Scientist: The target is a bacterial acylphosphatase: MAVSPVPTLHFHVVGLVQGVWFRGWTRETARALGLVGWVRNMPDGSVAGQAQAPNDSEQGASEQGDTEQGRAALERFRQELQAGPPSARVDLVDAGYIDIPECFDGFTIRY
The starting antibody Fv, numbered sequentially along each chain, is: VH: QVQLVQSGAEVKKPGASVKVSCKASGYTFTTLLIHWVRQAPGQGLEWMGYIDPANGYTKYNEKFRGKATMTSDTSASTAYMELSSLRSDDTAVYYCARENTRVTGFGYWGQGTTVTVSS VL: DIVMTQSPSTLSASVGDRVTITCKASQDVYKDLAWYQQKPGKAPKLLISDASTLLSGVPSRFSGSGSGTEFTLTISSLQPDDFATYFCQQLYGDTLTFGQGTKLEIK

This is the structural model for those sequences.
Amino acid sequence: MAVSPVPTLHFHVVGLVQGVWFRGWTRETARALGLVGWVRNMPDGSVAGQAQAPNDSEQGASEQGDTEQGRAALERFRQELQAGPPSARVDLVDAGYIDIPECFDGFTIRY
Amino acid sequence: QVQLVQSGAEVKKPGASVKVSCKASGYTFTTLLIHWVRQAPGQGLEWMGYIDPANGYTKYNEKFRGKATMTSDTSASTAYMELSSLRSDDTAVYYCARENTRVTGFGYWGQGTTVTVSS
Amino acid sequence: DIVMTQSPSTLSASVGDRVTITCKASQDVYKDLAWYQQKPGKAPKLLISDASTLLSGVPSRFSGSGSGTEFTLTISSLQPDDFATYFCQQLYGDTLTFGQGTKLEIK
């Protein structure tokens, strides 16, 4: 059976966000929330990436609870991006949800 | 099971070029960068750059700009690195590598391709 | 580029010894540091991620520590299989530079 598109938070962060461990902080924050995806420094000085809440394909998991918990983790992550690590200054977080066919494994930095 | 399998050893004359391949399997090729690392005989490891197979974007270590050209073929799940205008000091083992997804570092390496440049 | 300087370049030791290899970064790389082992004719093998996290299958006699600009790899009791060359790598910057390597030799 074909795999359904995965809800994905696409985010773009503007400010003093490069050279301050923003990508490292983003990775750690996403991993702590159980999220997968990637983050990258952009040539214009911003940081961008994508995050997904992976589904556990396991017994005992409620379909409704798993979906609701995944969205809550993505929303929490979206809120965390407003702060960033101590040395950063976040001026704008432009983020939205998209559905894509790719399922990421882990949360990685794209250099 | 993730594997990176590289093309075989090459012997070239100065001025020629060589194209090394790196075939990936066991994961979705377009989701992760492929890095290239050089090791000259008896020397350390030197990061050359990467290709992002999702969009063809590349980043090069400045030392290799103009020397190396990195490409990929997503239909073949294969990354390539071409070295141009070969000189004897291009003699080295060339590795492709991929990062781990759960921790930092290059957890997956090709077996290496020896390129020998001699008159 | 962030320069990674390892010391010593060569280390002679005996089975059972405790050894320490250091790696200094020319600027803060936070915890974004990996350690590799390489044996002749083989690709490098990742031992330690994120300065201190052992990869699955790596013996517990290996440990890593440090953050920022100074890092150490420690082998608590050398085994014959540990004689190899060791590299650190920073993965914080835009270029992912390696240290020059430390060759660990049998005394």

Colleague: Every structure and effect here is a computed prediction, with nothing measured in a lab.

Scientist: What does heavy T104D do?

Colleague: It is computed to be favorable and becomes the working design. In CDR-H3, threonine hydrogen-bonds to R27 on a target helix. Aspartate makes that a salt bridge, rests against target T108 and I109, and hydrogen-bonds to the I109 backbone. Light D50 also pairs with R27, while heavy T101 gives up its earlier contacts. Matching the arginine's charge probably outweighs that cost.

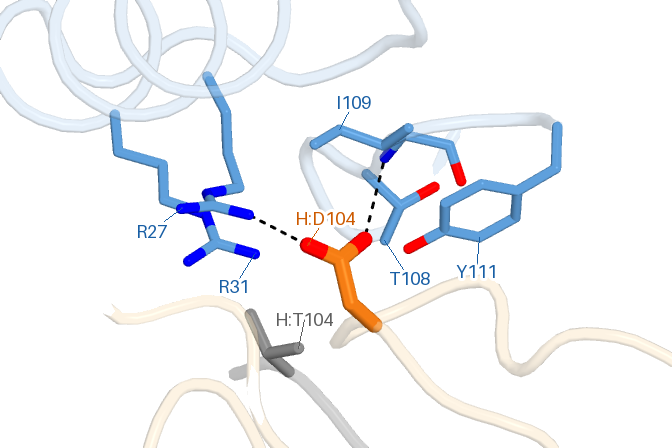
Heavy T104D, with the old side chain gray, the new one orange, and target R27, R31, T108, I109 and Y111 blue. Each close-up shows one of several predicted models, with close polar atoms joined by dashes; the text counts only contacts that most of the models share.

Scientist: What about adding heavy N100S + light G93D?

Colleague: The modelled interaction gets stronger, and both mutations are kept. Heavy 100 in CDR-H3 only grazes target T108 either way. In CDR-L3, the glycine has no steady contact, and aspartate just brushes target R23 and Y111. However, neighboring light D94 gains a salt bridge to R23 and a hydrogen bond to target N41. The benefit may be indirect, and neither mutation can take sole credit.

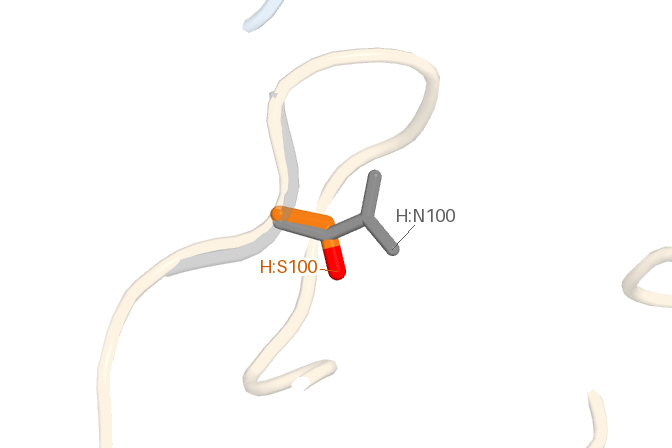
Heavy N100S, with no target residue near enough to draw.

Scientist: How does light D94E fare?

Colleague: It is a predicted loss, so aspartate stays. Glutamate still bridges to target R23 and hydrogen-bonds to N41, so the contacts don't explain the difference. Perhaps the longer side chain reaches the same partners less comfortably.

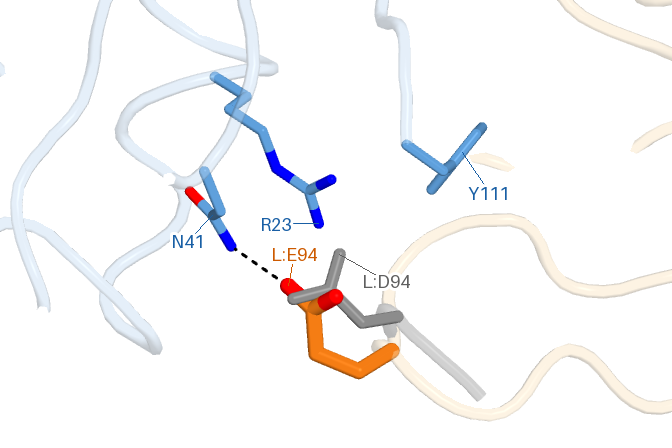
Light D94E beside target R23, N41 and Y111.

Scientist: And heavy D104A + light D94E?

Colleague: The predicted effect is strongly negative, and the mutant cannot be placed reliably on the target. Alanine lacks the carboxylate that engages target R27 and the I109 backbone. Since light D94E alone costs less, removing that group probably adds to the damage.

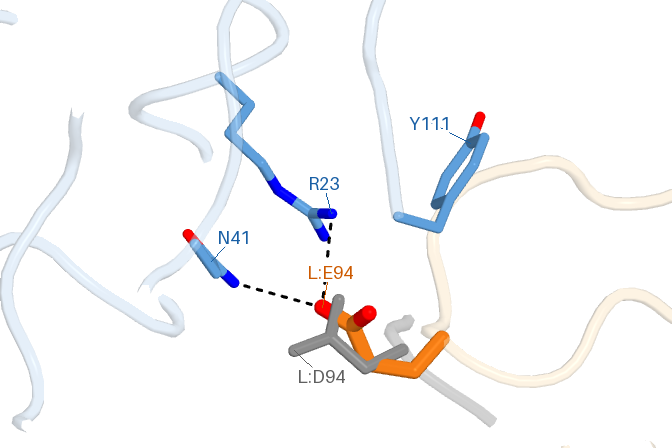
Light D94E from this pair, with target R23, N41 and Y111.

Scientist: What happens with light D32Y, in CDR-L1?

Colleague: It is predicted to impair binding severely. Aspartate hydrogen-bonds to target W21 and forms a salt bridge with R27. Tyrosine instead lies against target W21, G24 and I109 and hydrogen-bonds to the G24 backbone, while light K31 loses its pairing with target E28. The new packing seems a poor trade for the charge pairs along this helix.

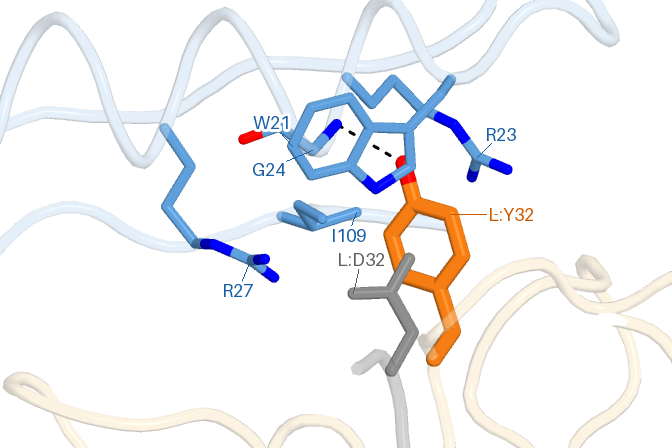
Light D32Y among target W21, R23, G24, R27 and I109.

Scientist: How about heavy V103L + light Y30F?

Colleague: The prediction is essentially unchanged, so neither is kept. Valine and leucine at this CDR-H3 position both merely skim target R31 and T108. In CDR-L1, phenylalanine sits against target W21 as tyrosine does, suggesting that the hydroxyl matters little.

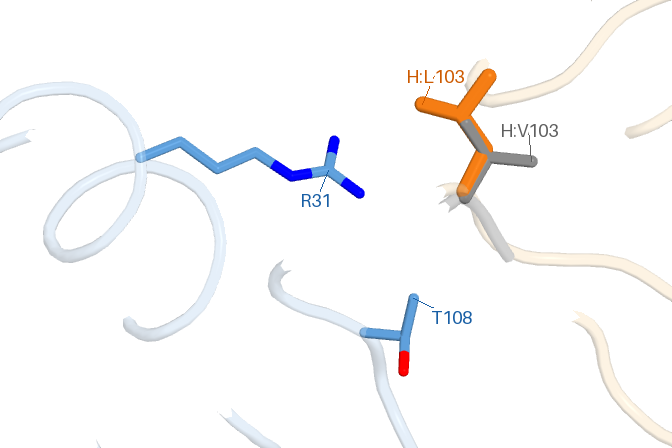
Heavy V103L near target R31 and T108.

Scientist: What comes of heavy T101S + light L91D?

Colleague: A large predicted loss, with no trustworthy model of the complex. In the working design, heavy T101 in CDR-H3 hydrogen-bonds to target D105. Light L91 in CDR-L3 leans on target Y111 and hydrogen-bonds to it through its own backbone. This mutant alone cannot show which change is responsible.

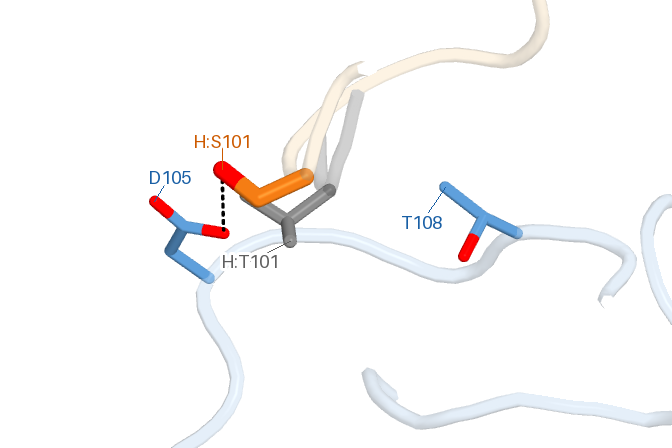
Heavy T101S from this pair, with target D105 and T108.

Scientist: And heavy T101S by itself?

Colleague: The modelled interaction gets weaker, though less so than with the pair. Serine keeps the hydrogen bond to target D105, so the contacts offer no explanation; threonine's methyl may help shape the loop. The comparison suggests that light L91D does additional harm, plausibly by putting a charge where leucine meets target Y111.

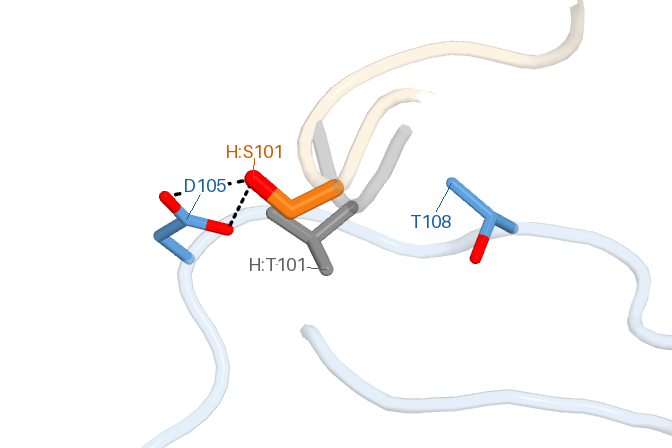
Heavy T101S beside target D105 and T108.

Scientist: What is the effect of light Y92Q?

Colleague: It is computed to be highly unfavorable. In CDR-L3, glutamine still touches target W21, and its backbone still bonds to R23, but tyrosine's hydrogen bond to the target G19 backbone disappears. Light D32 also loses its bond to W21, and light K31 its packing against target E28. Light D28 and Y30 pick up contacts with target W21 and G24, respectively, apparently without compensating. The tyrosine may organize this whole patch.

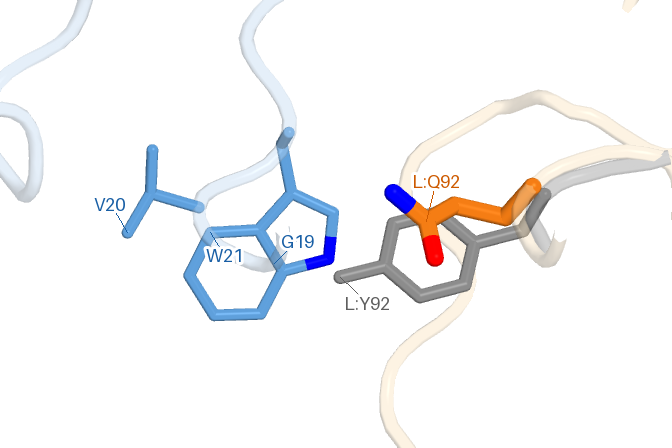
Light Y92Q with target G19, V20 and W21.

Scientist: What about heavy L33S, in CDR-H1?

Colleague: That is predicted to improve binding, and it joins the working design. Leucine rests on target Y111, whereas serine hydrogen-bonds to its backbone. Heavy L32 now meets target R110, and heavy E99 meets R110 and Y111, although Y111 loses a hydrogen bond from heavy Y50 and packing from light L91. A small polar residue may let the target's C-terminal end settle closer to the heavy chain.

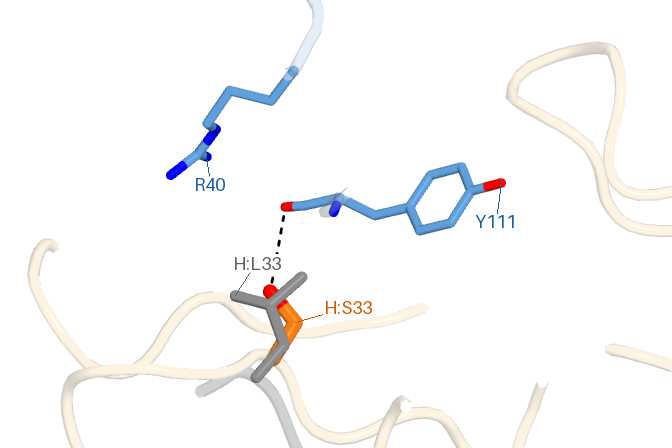
Heavy L33S next to target R40 and Y111.

Scientist: How does heavy R102N compare?

Colleague: The predicted effect is neutral, and arginine stays. Either side chain lies against target D105 from CDR-H3, so a positive charge seems unnecessary here.

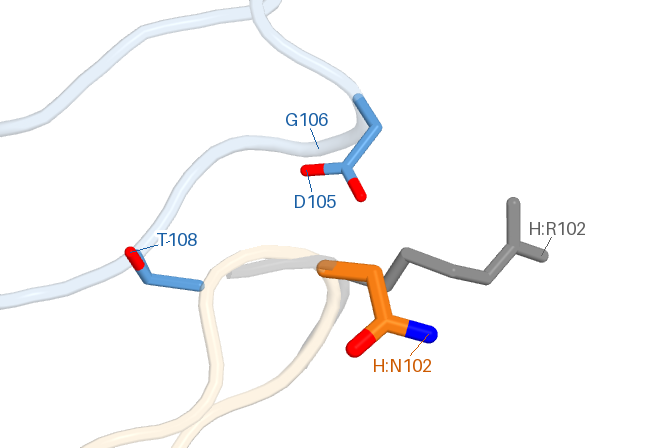
Heavy R102N with target D105, G106 and T108.

Scientist: And light L96Y?

Colleague: The modelled interaction gets much weaker. Tyrosine contacts target Y111 as leucine does, but light D94, in the same CDR-L3 loop, loses its hydrogen bond to target N41. The larger ring may crowd the site and shift the loop.

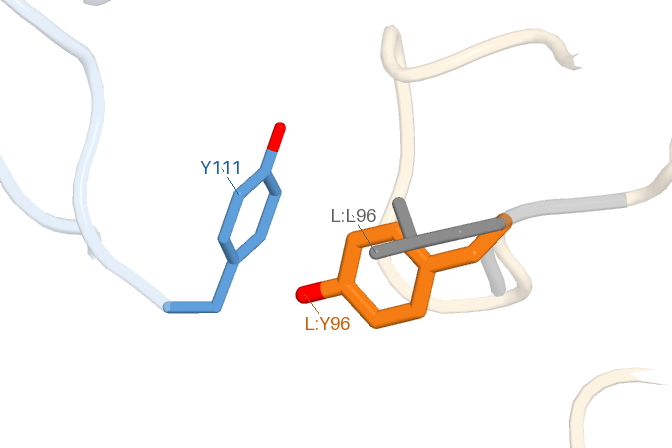
Light L96Y beside target Y111.

Scientist: What does light D93S do?

Colleague: It makes no appreciable predicted difference, so aspartate remains. Both residues have only glancing contact with target R23 and Y111. The earlier gain from heavy N100S + light G93D therefore probably doesn't depend on this charge.

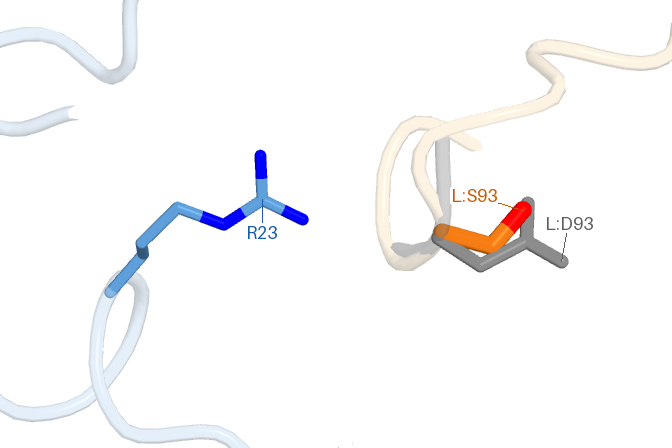
Light D93S near target R23.

Scientist: How does light Y30F + D94L turn out?

Colleague: It is computed to be very unfavorable. Phenylalanine preserves the contact with target W21, but leucine forfeits the salt bridge to target R23 and the hydrogen bond to N41, which it scarcely reaches. Light Y30F is tolerated in the earlier pair, so D94L is the likelier cause, though it isn't isolated.

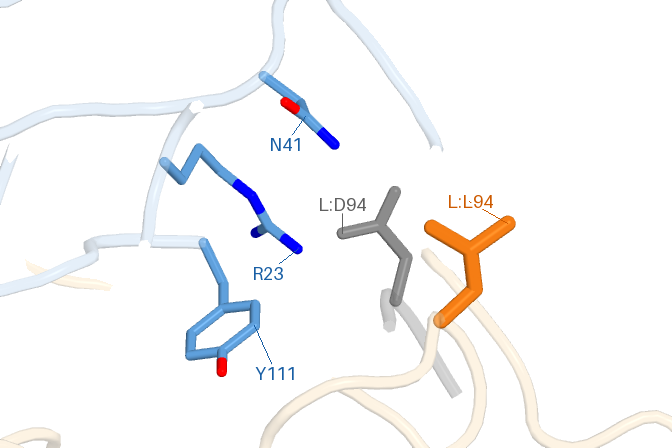
Light D94L with target R23, N41 and Y111.

Scientist: What about heavy Y50V, in CDR-H2?

Colleague: Predicted binding stays about level, and tyrosine is retained. Valine still sits against target Y111, suggesting that a smaller hydrophobic side chain suffices there.

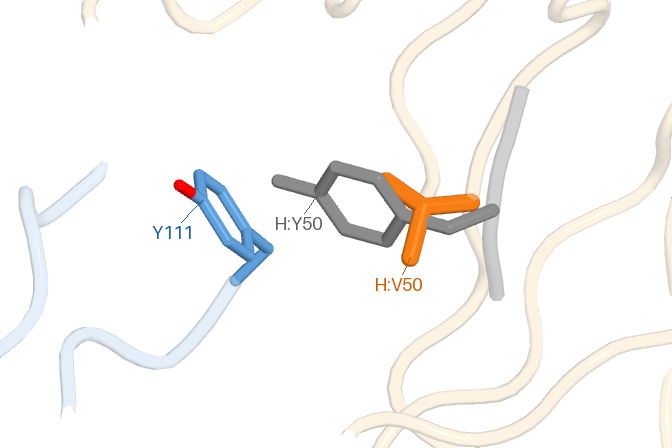
Heavy Y50V next to target Y111.

Scientist: And heavy S33R?

Colleague: That brings a large predicted loss. Arginine keeps the hydrogen bond to the target Y111 backbone, but presses against Y111 and R40, bringing positive charges together. Heavy T31 and L32 let go of target R110, and heavy H35 of Y111, even as heavy Y50 and light L91 regain their earlier contacts with Y111. Bulk and repulsion probably both count against it.

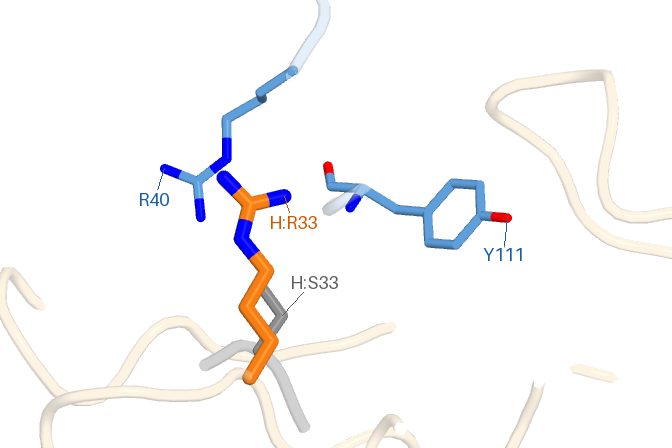
Heavy S33R beside target R40 and Y111.

Scientist: What happens with light Y30S + L96Y?

Colleague: The pair is predicted to impair binding greatly. Serine still touches target W21, and tyrosine target Y111. Light K31 and D50 shift away from target E28, and D50 loses its salt bridge to target R27, while heavy D104 gains one to target R31. Light L96Y alone already gives a large loss, so Y30S cannot be judged.

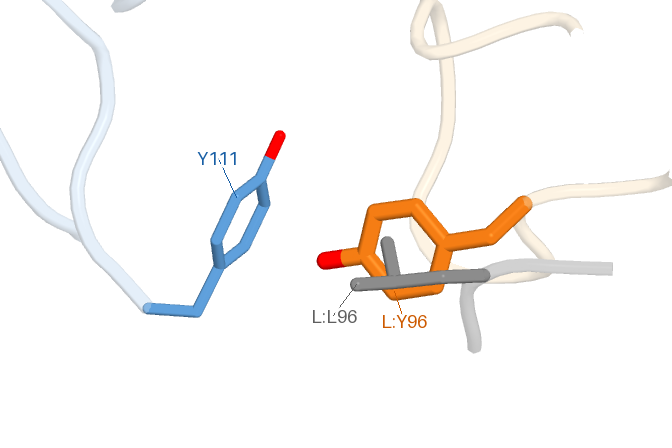
Light L96Y from this pair, with target Y111.

Scientist: How about heavy R102Y + light D94Y?

Colleague: The predicted effect is sharply negative. Heavy 102 stays against target D105. At light 94, tyrosine trades the links to target R23 and N41 for a hydrogen bond to target Q18, and light K31 loses its packing on target E28. That fits a preference for aspartate at light 94, although heavy R102Y may contribute.

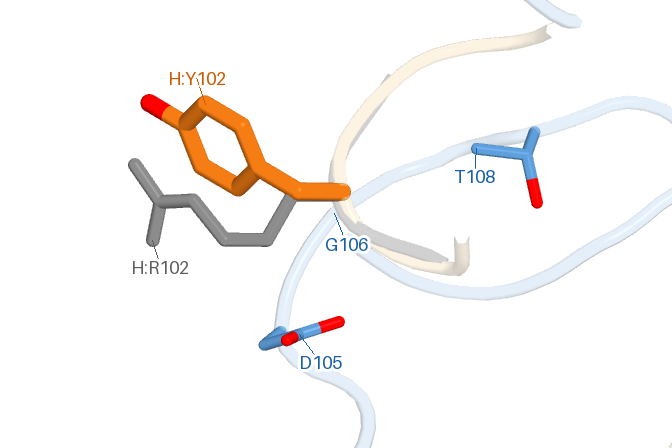
Heavy R102Y near target D105, G106 and T108.

Scientist: Which design comes out best overall?

Colleague: The working design with heavy L33S + N100S + T104D and light G93D. Its modelled interaction is much stronger than that of the starting design, and its interface is predicted with confidence. Its sequence is: VH: QVQLVQSGAEVKKPGASVKVSCKASGYTFTTLSIHWVRQAPGQGLEWMGYIDPANGYTKYNEKFRGKATMTSDTSASTAYMELSSLRSDDTAVYYCARESTRVDGFGYWGQGTTVTVSS VL: DIVMTQSPSTLSASVGDRVTITCKASQDVYKDLAWYQQKPGKAPKLLISDASTLLSGVPSRFSGSGSGTEFTLTISSLQPDDFATYFCQQLYDDTLTFGQGTKLEIK

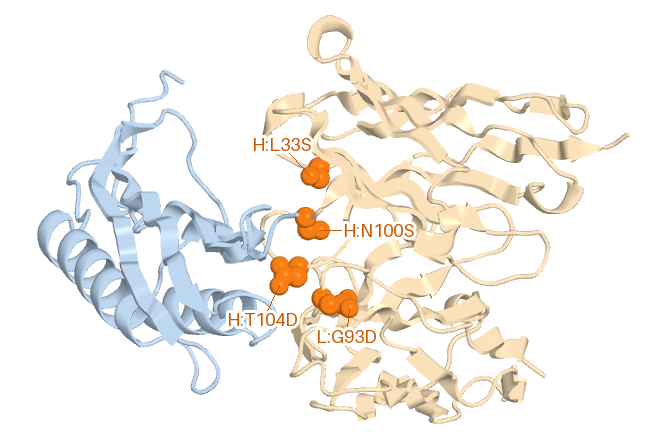
The whole final complex, with the target pale blue, the binder pale orange, and side chains that differ from the start as orange spheres.

Scientist: So what does this target want from a binder?

Colleague: The predictions favor carboxylates facing its arginines: heavy D104 and light D32 at target R27, and light D94 at target R23 and N41, where even glutamate falls short. Heavy D52, light D50 and light K31 also form modelled salt bridges, though no mutant tests them directly.

Around target W21, the predictions favor keeping tyrosine at light 92. Around target R110 and Y111, they favor a small hydrogen-bonding residue at heavy 33, with leucine at light 96 and probably light 91. Facing target D105, threonine is preferred to serine at heavy 101. Heavy 50, 102 and 103 and light 30 and 93 each tolerate at least one alternative.

The changes to avoid are replacing the aspartates that face target R23 and R27, putting a bulky positive residue beside target R40, and bringing a large ring against target Y111 from light 96.